# Shaping a minibinder for a Brucella metal-binding domain

This site mixes greasy side chains with charges of both signs. The chemical problem is to cover the nonpolar patches without stranding charged or polar groups away from water. The target is a heavy metal-binding domain-containing protein from Brucella, possibly a single domain of it, and the binder has 89 residues.

Target sequence: MLVLTTDVLPSHIKLKEIHGIVESTYAIEISAKPLLRSIFERKRNEHDDAIELLKDSARAIGEGNVIYGLRISTAAAGFSNGTFLHMTYCGTLATCEIGEPA

Starting binder: SISQEEVEQLILAKIWSNPNYELEMVLPFEDELTGILFQDIKFKRKGKLQRVFIAEINGEVKVVVDNEDGSFTEYPAEDYLDWFLNLDQ

Predicted starting complex, target first:
């Protein structure tokens, strides 16, 4: 599954069918994470988790090989046990023919 | 100096143009906690998963390689590009 944030597909990716919007939402606890070393480790983990949930939603549709136009929205919420970042990933699921770059 | 966008475009152009490479994800993202702008790129090279981040660190654009052992290695963007763009030629 190819995941892109671009609204326009590269010329070697031909759109064949749009299957609609796919979306995933999850919460991240952020109050205990170290700042420097953990920036890349945190982004690795957040993106891996969020993208897997998004791909699961796409697989439930049963068609498509590309998600494009990906957008991320976030909302922070404080609770007695920590601060949580709620992240929503949203994109367009499509079937594309992926060719050689021109 | 080379921008984060230019570094991303050059890396992606290599991956798209070379049959040894398969792009899996490109995700430009601003981290809400730090305000740091990242590009997160996952791809396969000869079937093996590779992952890099592009970020500006202390005023310099870096490519940060996510190593298999979970460690990270930072390179000046120009040094990484010189190496990567000549790889698998």

All structures and binding effects here are computed estimates, untested by experiment. Each variant is compared with the parent sequence, meaning the best design so far. Residues belong to the binder unless assigned to the target.

## 1. Asp40Val

Asp40 lies in strand 2 of the starting binder, which has no reliable docked position. Is Asp40Val predicted to be harmful or helpful?

Result: Harmful, apparently. The variant also lacks a dependable pose, so the comparison is uncertain and contacts cannot explain it. Asp40 stays.

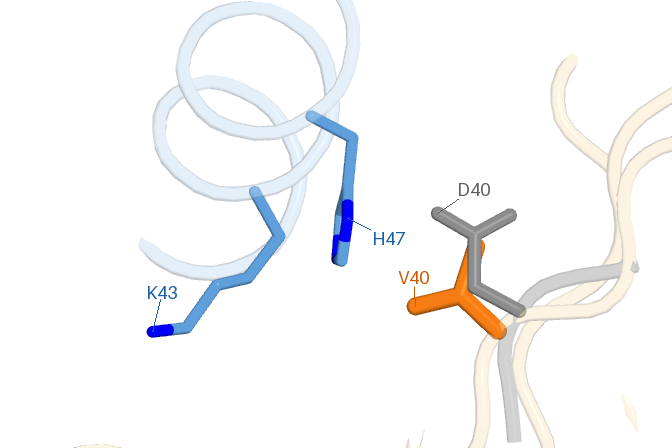
Asp40Val near target Lys43 and His47, with the old side chain gray, the new one orange and target residues blue. Throughout, dashed lines are the polar contacts of just the one model drawn; the discussion ignores those that don't recur across predictions.

## 2. Glu24Asp + Met25Arg

Both positions lie in strand 1, with no trustworthy contacts yet. Is Glu24Asp + Met25Arg tolerated without loss of predicted affinity?

Result: Yes, and it even improves, so both are kept. Asp24 pairs backbones with target Val3 and forms a salt bridge with target Lys55. Arg25 rests against target Val3 and Ile51 and bridges to target Asp48. Together they seem to anchor the strand, though their shares are unresolved.

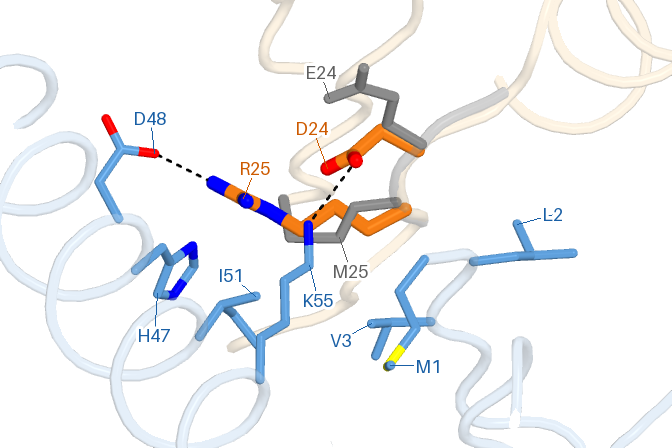
Glu24Asp + Met25Arg with target Val3, Asp48, Ile51 and Lys55.

## 3. Phe29Leu + Phe53Asp

Phe29, in strand 1, touches target Lys43, His47, Ile72 and Met87. Phe53, in strand 3, lies against target Phe40, Lys43 and Arg44. Is this variant a stronger or weaker predicted binder than the parent sequence?

Result: Much weaker, with no convincing pose. Losing the aromatic rings probably removes important packing, but either substitution could be responsible. Both phenylalanines stay.

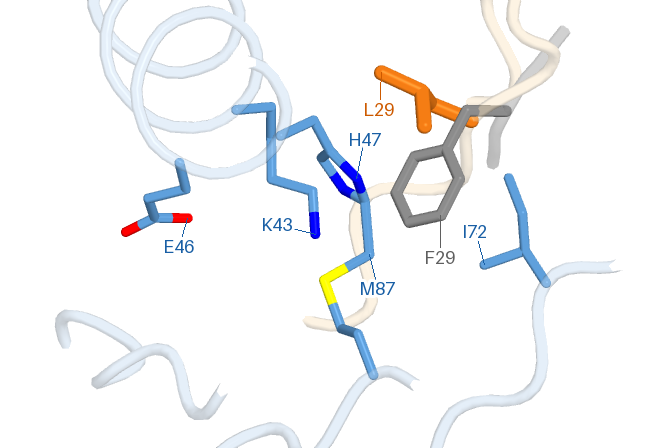
Phe29Leu with target Lys43, His47, Ile72 and Met87.

## 4. Arg25Asn

Arg25 lies across target Val3 and Ile51 and pairs with target Asp48. Does Arg25Asn give better predicted affinity than the parent sequence has?

Result: No, far poorer, and docking becomes unreliable. Short, neutral asparagine presumably replaces neither arginine's long nonpolar stem nor its charged tip. Arg25 stays.

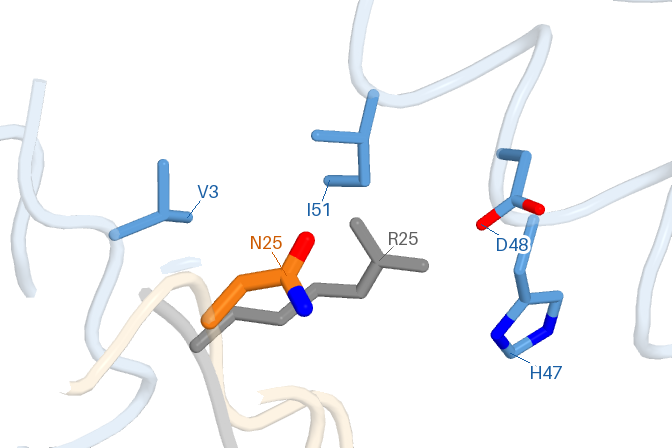
Arg25Asn with target Val3, Asp48 and Ile51.

## 5. Asp24Glu + Glu32Asn

Asp24 bonds to target Val3 and Lys55. Loop residue Glu32 bridges to target Lys43 and touches target Leu85, close to the like charge of target Glu46. Is this pair estimated to strengthen, weaken or preserve binding?

Result: It weakens binding greatly, by this estimate, and leaves no credible pose. The first substitution keeps its charge while the second loses it, making Glu32Asn the likelier, but unproven, cause. Neither is kept.

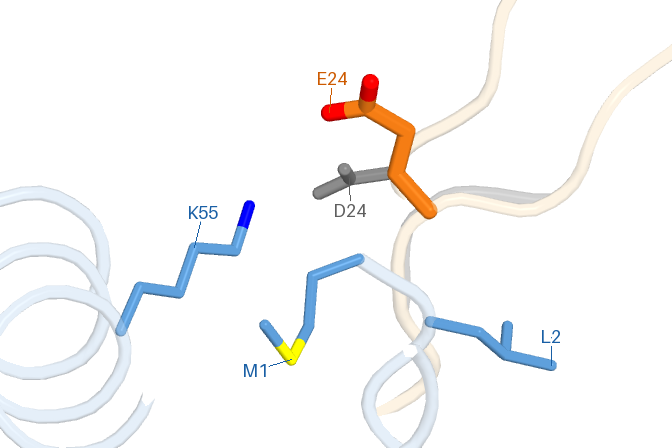
Asp24Glu with target Met1, Leu2 and Lys55.

## 6. Glu74Tyr

Glu74, in strand 5, only grazes target Phe40. Is Glu74Tyr expected to be harmful or helpful?

Result: Harmful, apparently, and the pose becomes uncertain. So marginal a contact does not explain the loss. Glu74 stays.

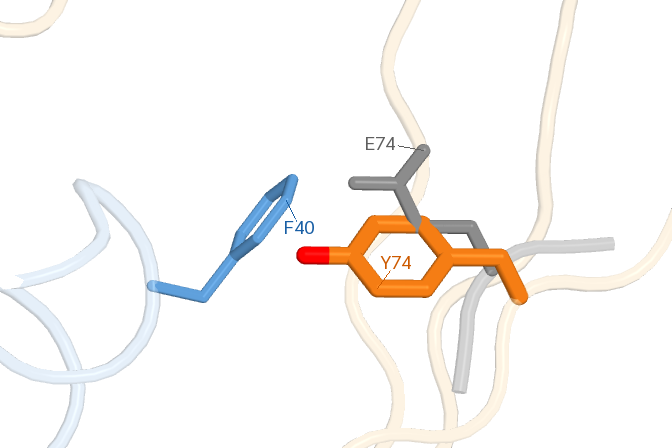
Glu74Tyr beside target Phe40.

## 7. Pro28Ile

Pro28, in strand 1, rests on target Thr5. Is Pro28Ile tolerated without loss of predicted affinity?

Result: Yes, and it even improves, so Ile28 is kept. Its backbone hydrogen-bonds to target Thr5, and Val26 gains backbone pairing with the same residue, though Arg25 and Leu27 each give up some packing. Proline lacks an amide hydrogen and restricts the backbone, so removing it probably lets the strand pair further.

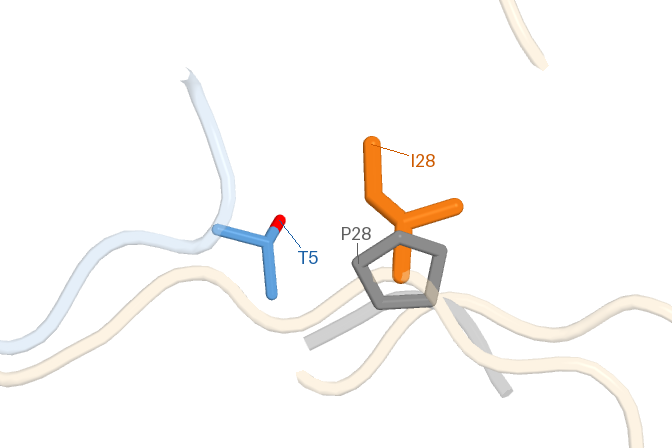
Pro28Ile beside target Thr5.

## 8. Leu23Met

Leu23, in strand 1, touches target Leu2. Is Leu23Met a stronger or weaker predicted binder than the parent sequence?

Result: Stronger, and it is carried forward. Met23 retains that contact, while Trp16 now reaches target Leu2, Arg25 regains target Ile51 and Phe29 meets target Arg71. Flexible methionine may let its neighbors settle more closely.

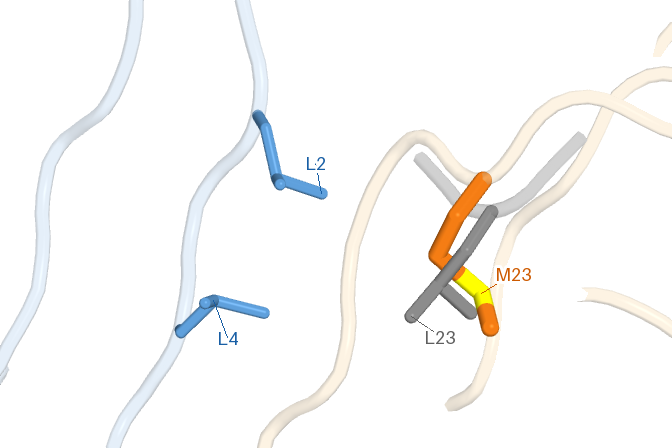
Leu23Met with target Leu2 and Leu4.

## 9. Asp31Asn + Leu33Thr

Asp31, in strand 1, forms salt bridges with target Arg42 and Lys43, near target Glu46. Loop residue Leu33 contacts target Ile30 and Arg42. Does this pair improve predicted affinity over the parent sequence?

Result: No, it is far poorer, without a dependable pose. Lost charge pairing, reduced nonpolar surface or both could account for this. Neither substitution is kept.

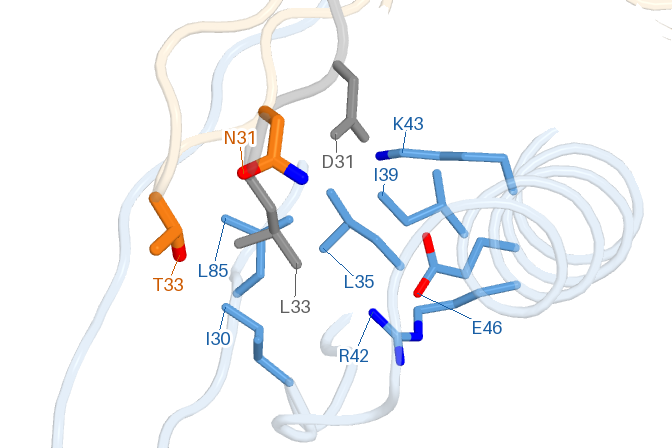
Asp31Asn + Leu33Thr with target Ile30, Arg42, Lys43 and Glu46.

## 10. Val26Leu

Val26, in strand 1, pairs backbones with target Val3 and Thr5 and touches target Leu4. Is Val26Leu estimated to strengthen, weaken or preserve binding?

Result: It weakens binding, by this estimate. The backbone bonds survive, but contact with target Leu4 disappears. The larger side chain may fit poorly beside the paired strands. Val26 stays.

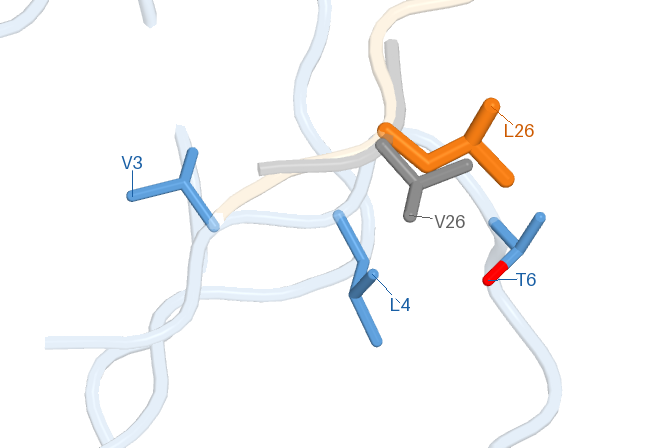
Val26Leu with target Val3, Leu4 and Thr6.

## 11. Glu32Tyr + Leu33Ile

Glu32 bridges to target Lys43 and touches target Leu85 and Met87, while Leu33 meets target Ile30 and Arg42. Is this pair predicted to be harmful or helpful?

Result: Harmful, apparently, so neither is kept. Tyr32 hydrogen-bonds to target Arg42 and Glu46, but the salt bridge is gone. Ile33 touches only target Arg42, and Arg25 and Phe29 lose some packing. The new hydrogen bonds may be a poor trade for charge pairing.

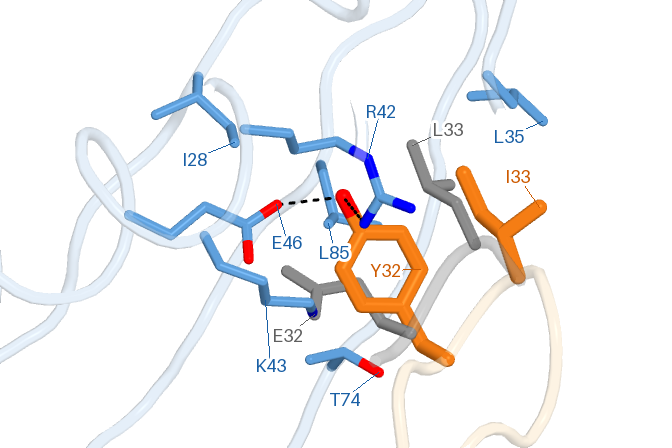
Glu32Tyr + Leu33Ile with target Arg42, Lys43, Glu46 and Leu85.

## 12. Trp16Phe

Trp16, in helix 1, covers target Leu2, His12 and Ile13. Is Trp16Phe tolerated without loss of predicted affinity?

Result: No, the predicted loss is large. Phe16 touches target Pro10 and His12 but misses target Leu2 and Ile13, and the contacts of Phe29 shift too. The smaller ring probably cannot span this patch. Trp16 stays.

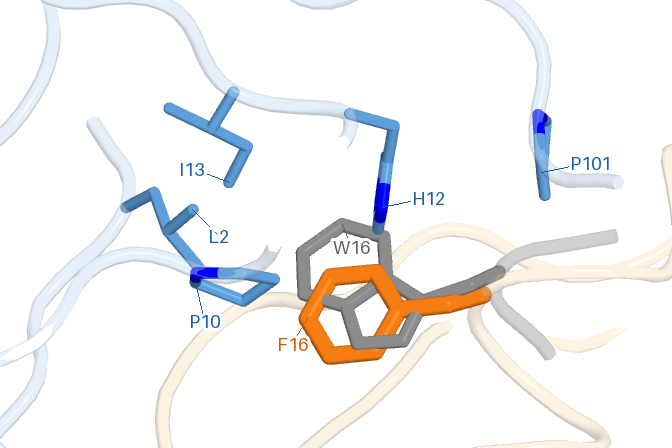
Trp16Phe with target Leu2, Pro10, His12 and Ile13.

## 13. Leu33Ile

Leu33 sits against target Ile30 and Arg42. With Leu33Ile alone, is the variant a stronger or weaker predicted binder than the parent sequence?

Result: Neither, about on par, so Leu33 stays. Ile33 keeps those contacts and adds target Ile28. Either isomer seems to serve, which points to Glu32Tyr as the liability in variant 11.

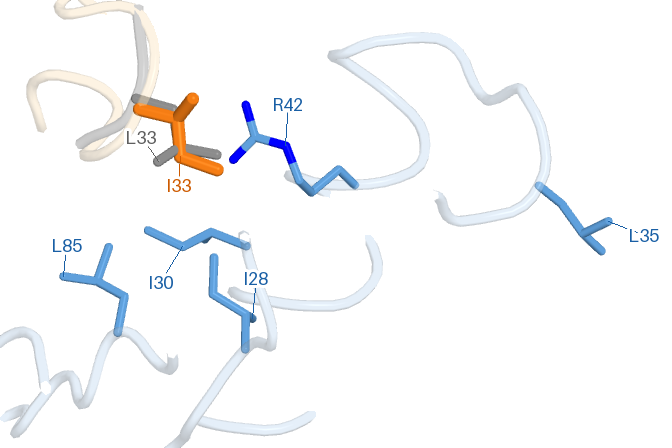
Leu33Ile with target Ile28, Ile30 and Arg42.

## 14. Val26Ala + Phe38Met

Val26 pairs with the target strand and touches target Leu4. Phe38, in strand 2, lies against target Ile39, Phe40 and Lys43. Does this pair give better predicted affinity than the parent sequence has?

Result: Yes, better, and both are kept. Ala26 preserves the backbone bonds without touching target Leu4, and Met38 retains phenylalanine's partners. Glu32 gains a salt bridge with target Arg42, Asp31 reaches target Ile39, and packing shifts around Leu27 and Phe29. Slimmer side chains may allow better seating, but neither substitution can be credited alone.

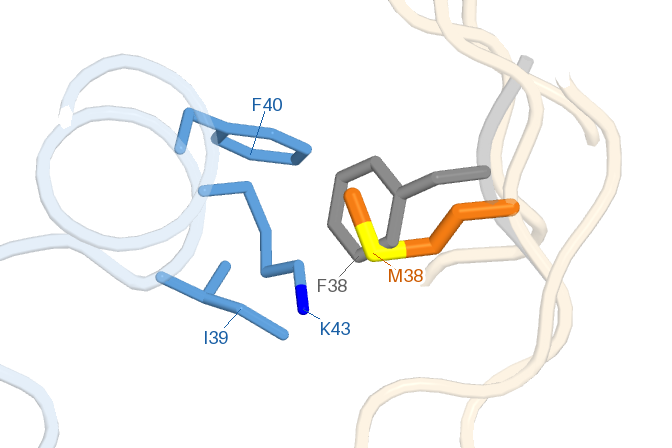
Phe38Met with target Ile39, Phe40 and Lys43.

## 15. Ile28Lys + Glu68Asp

Ile28 bonds through its backbone to target Thr5, while loop residue Glu68 has no persistent target contact. Is this pair estimated to strengthen, weaken or preserve binding?

Result: It preserves binding, by this estimate, and the parent sequence stands. Lys28 makes the same bond, and Asp68 remains unengaged. Position 28 appears to contribute mainly its backbone.

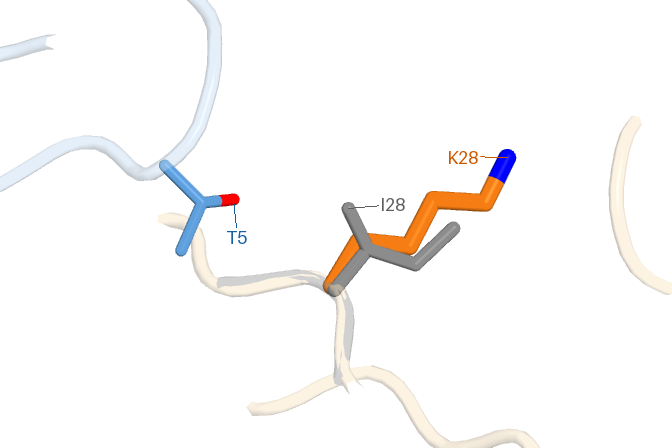
Ile28Lys beside target Thr5.

## 16. Leu27Lys

Leu27, in strand 1, nestles among target Val3, Leu4, Thr5 and His47. Is Leu27Lys predicted to be harmful or helpful?

Result: Very harmful, apparently, with no reliable pose left. Burying a charge in this largely nonpolar setting is probably costly. Leu27 stays.

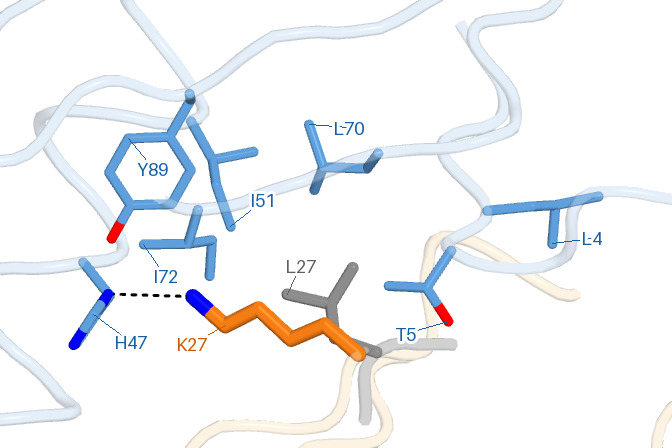
Leu27Lys with target Leu4, Thr5, His47, Ile51 and Ile72.

## 17. Asp31Arg

Asp31 touches target Ile39 and bridges to target Arg42 and Lys43. Is Asp31Arg tolerated without loss of predicted affinity?

Result: No, it falls sharply. Arg31 still touches target Ile39, but the salt bridges vanish, and Leu27 and Phe29 leave target His47. The charge reversal probably turns attraction into repulsion. Asp31 stays.

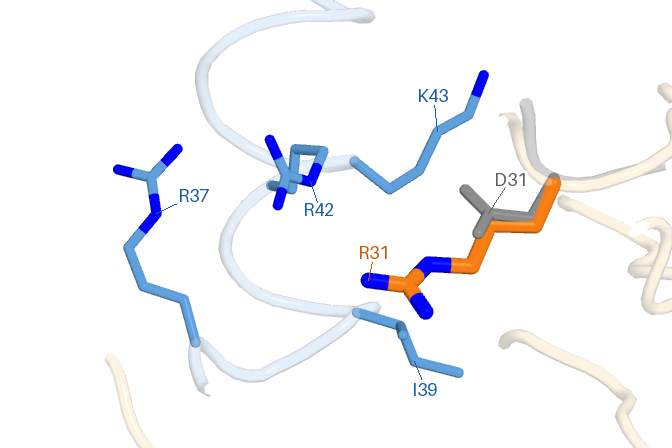
Asp31Arg with target Arg37, Ile39, Arg42 and Lys43.

## 18. Asp24Glu

Asp24 now engages the target only by backbone pairing with its Val3. Is Asp24Glu a stronger or weaker predicted binder than the parent sequence?

Result: Neither, about on par, so Asp24 stays. Glu24 retains the pairing, and Asp66 gains contact with target Arg44. This tolerance suggests that Met25Arg drove variant 2 and Glu32Asn hurt variant 5, although the surrounding sequence has since changed.

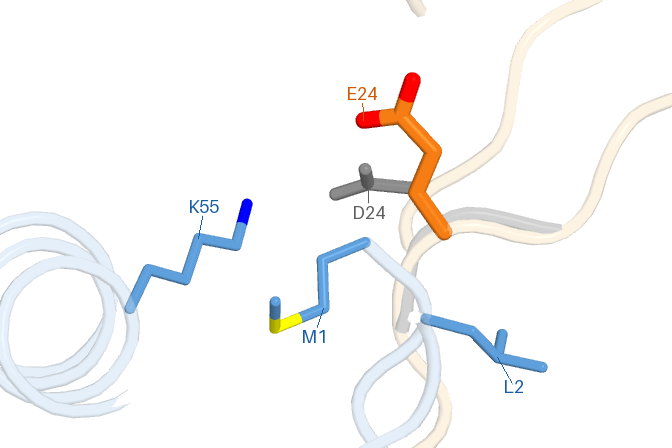
Asp24Glu with target Met1, Leu2 and Lys55.

## What the predictions favor

The best design is variant 14, carrying Leu23Met + Glu24Asp + Met25Arg + Val26Ala + Pro28Ile + Phe38Met. Its modeled interface is confident, and it is predicted to bind far better than the starting binder.

Final binder: SISQEEVEQLILAKIWSNPNYEMDRALIFEDELTGILMQDIKFKRKGKLQRVFIAEINGEVKVVVDNEDGSFTEYPAEDYLDWFLNLDQ

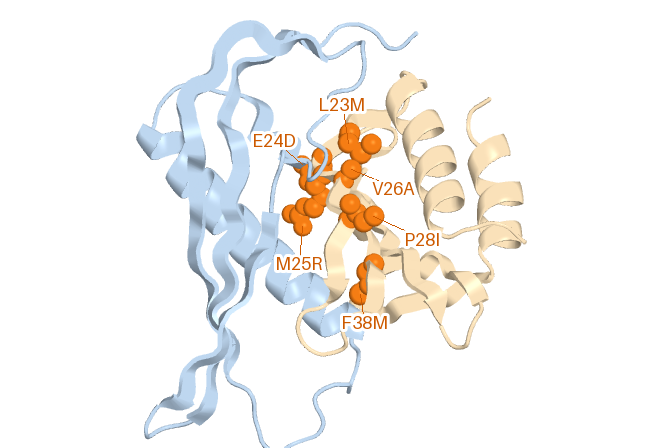
The final complex, with the target pale blue, the binder pale orange and side chains that differ from the start as orange spheres.

The predictions favor a binder strand whose backbone, at positions 24, 26 and 28, bonds to target Val3 and Thr5. Either acid serves at 24, a small residue suits 26, and isoleucine or lysine works at 28.

Nonpolar packing surrounds this strand. The models prefer tryptophan at 16 and methionine at 23 near target Leu2, leucine at 27, and leucine or isoleucine at 33. Phe29 lies against target Lys43 and His47, while Met38, Phe53, Ile57, Val64 and Phe72 gather around target Phe40, though none of these is tested alone.

Charges should be complementary, with arginine at 25 for target Asp48 and acids at 31 and 32 for target Arg42 and Lys43. The predictions argue against removing those charges, and against a smaller ring at 16, leucine at 26, lysine at 27, proline at 28 or tyrosine at 74.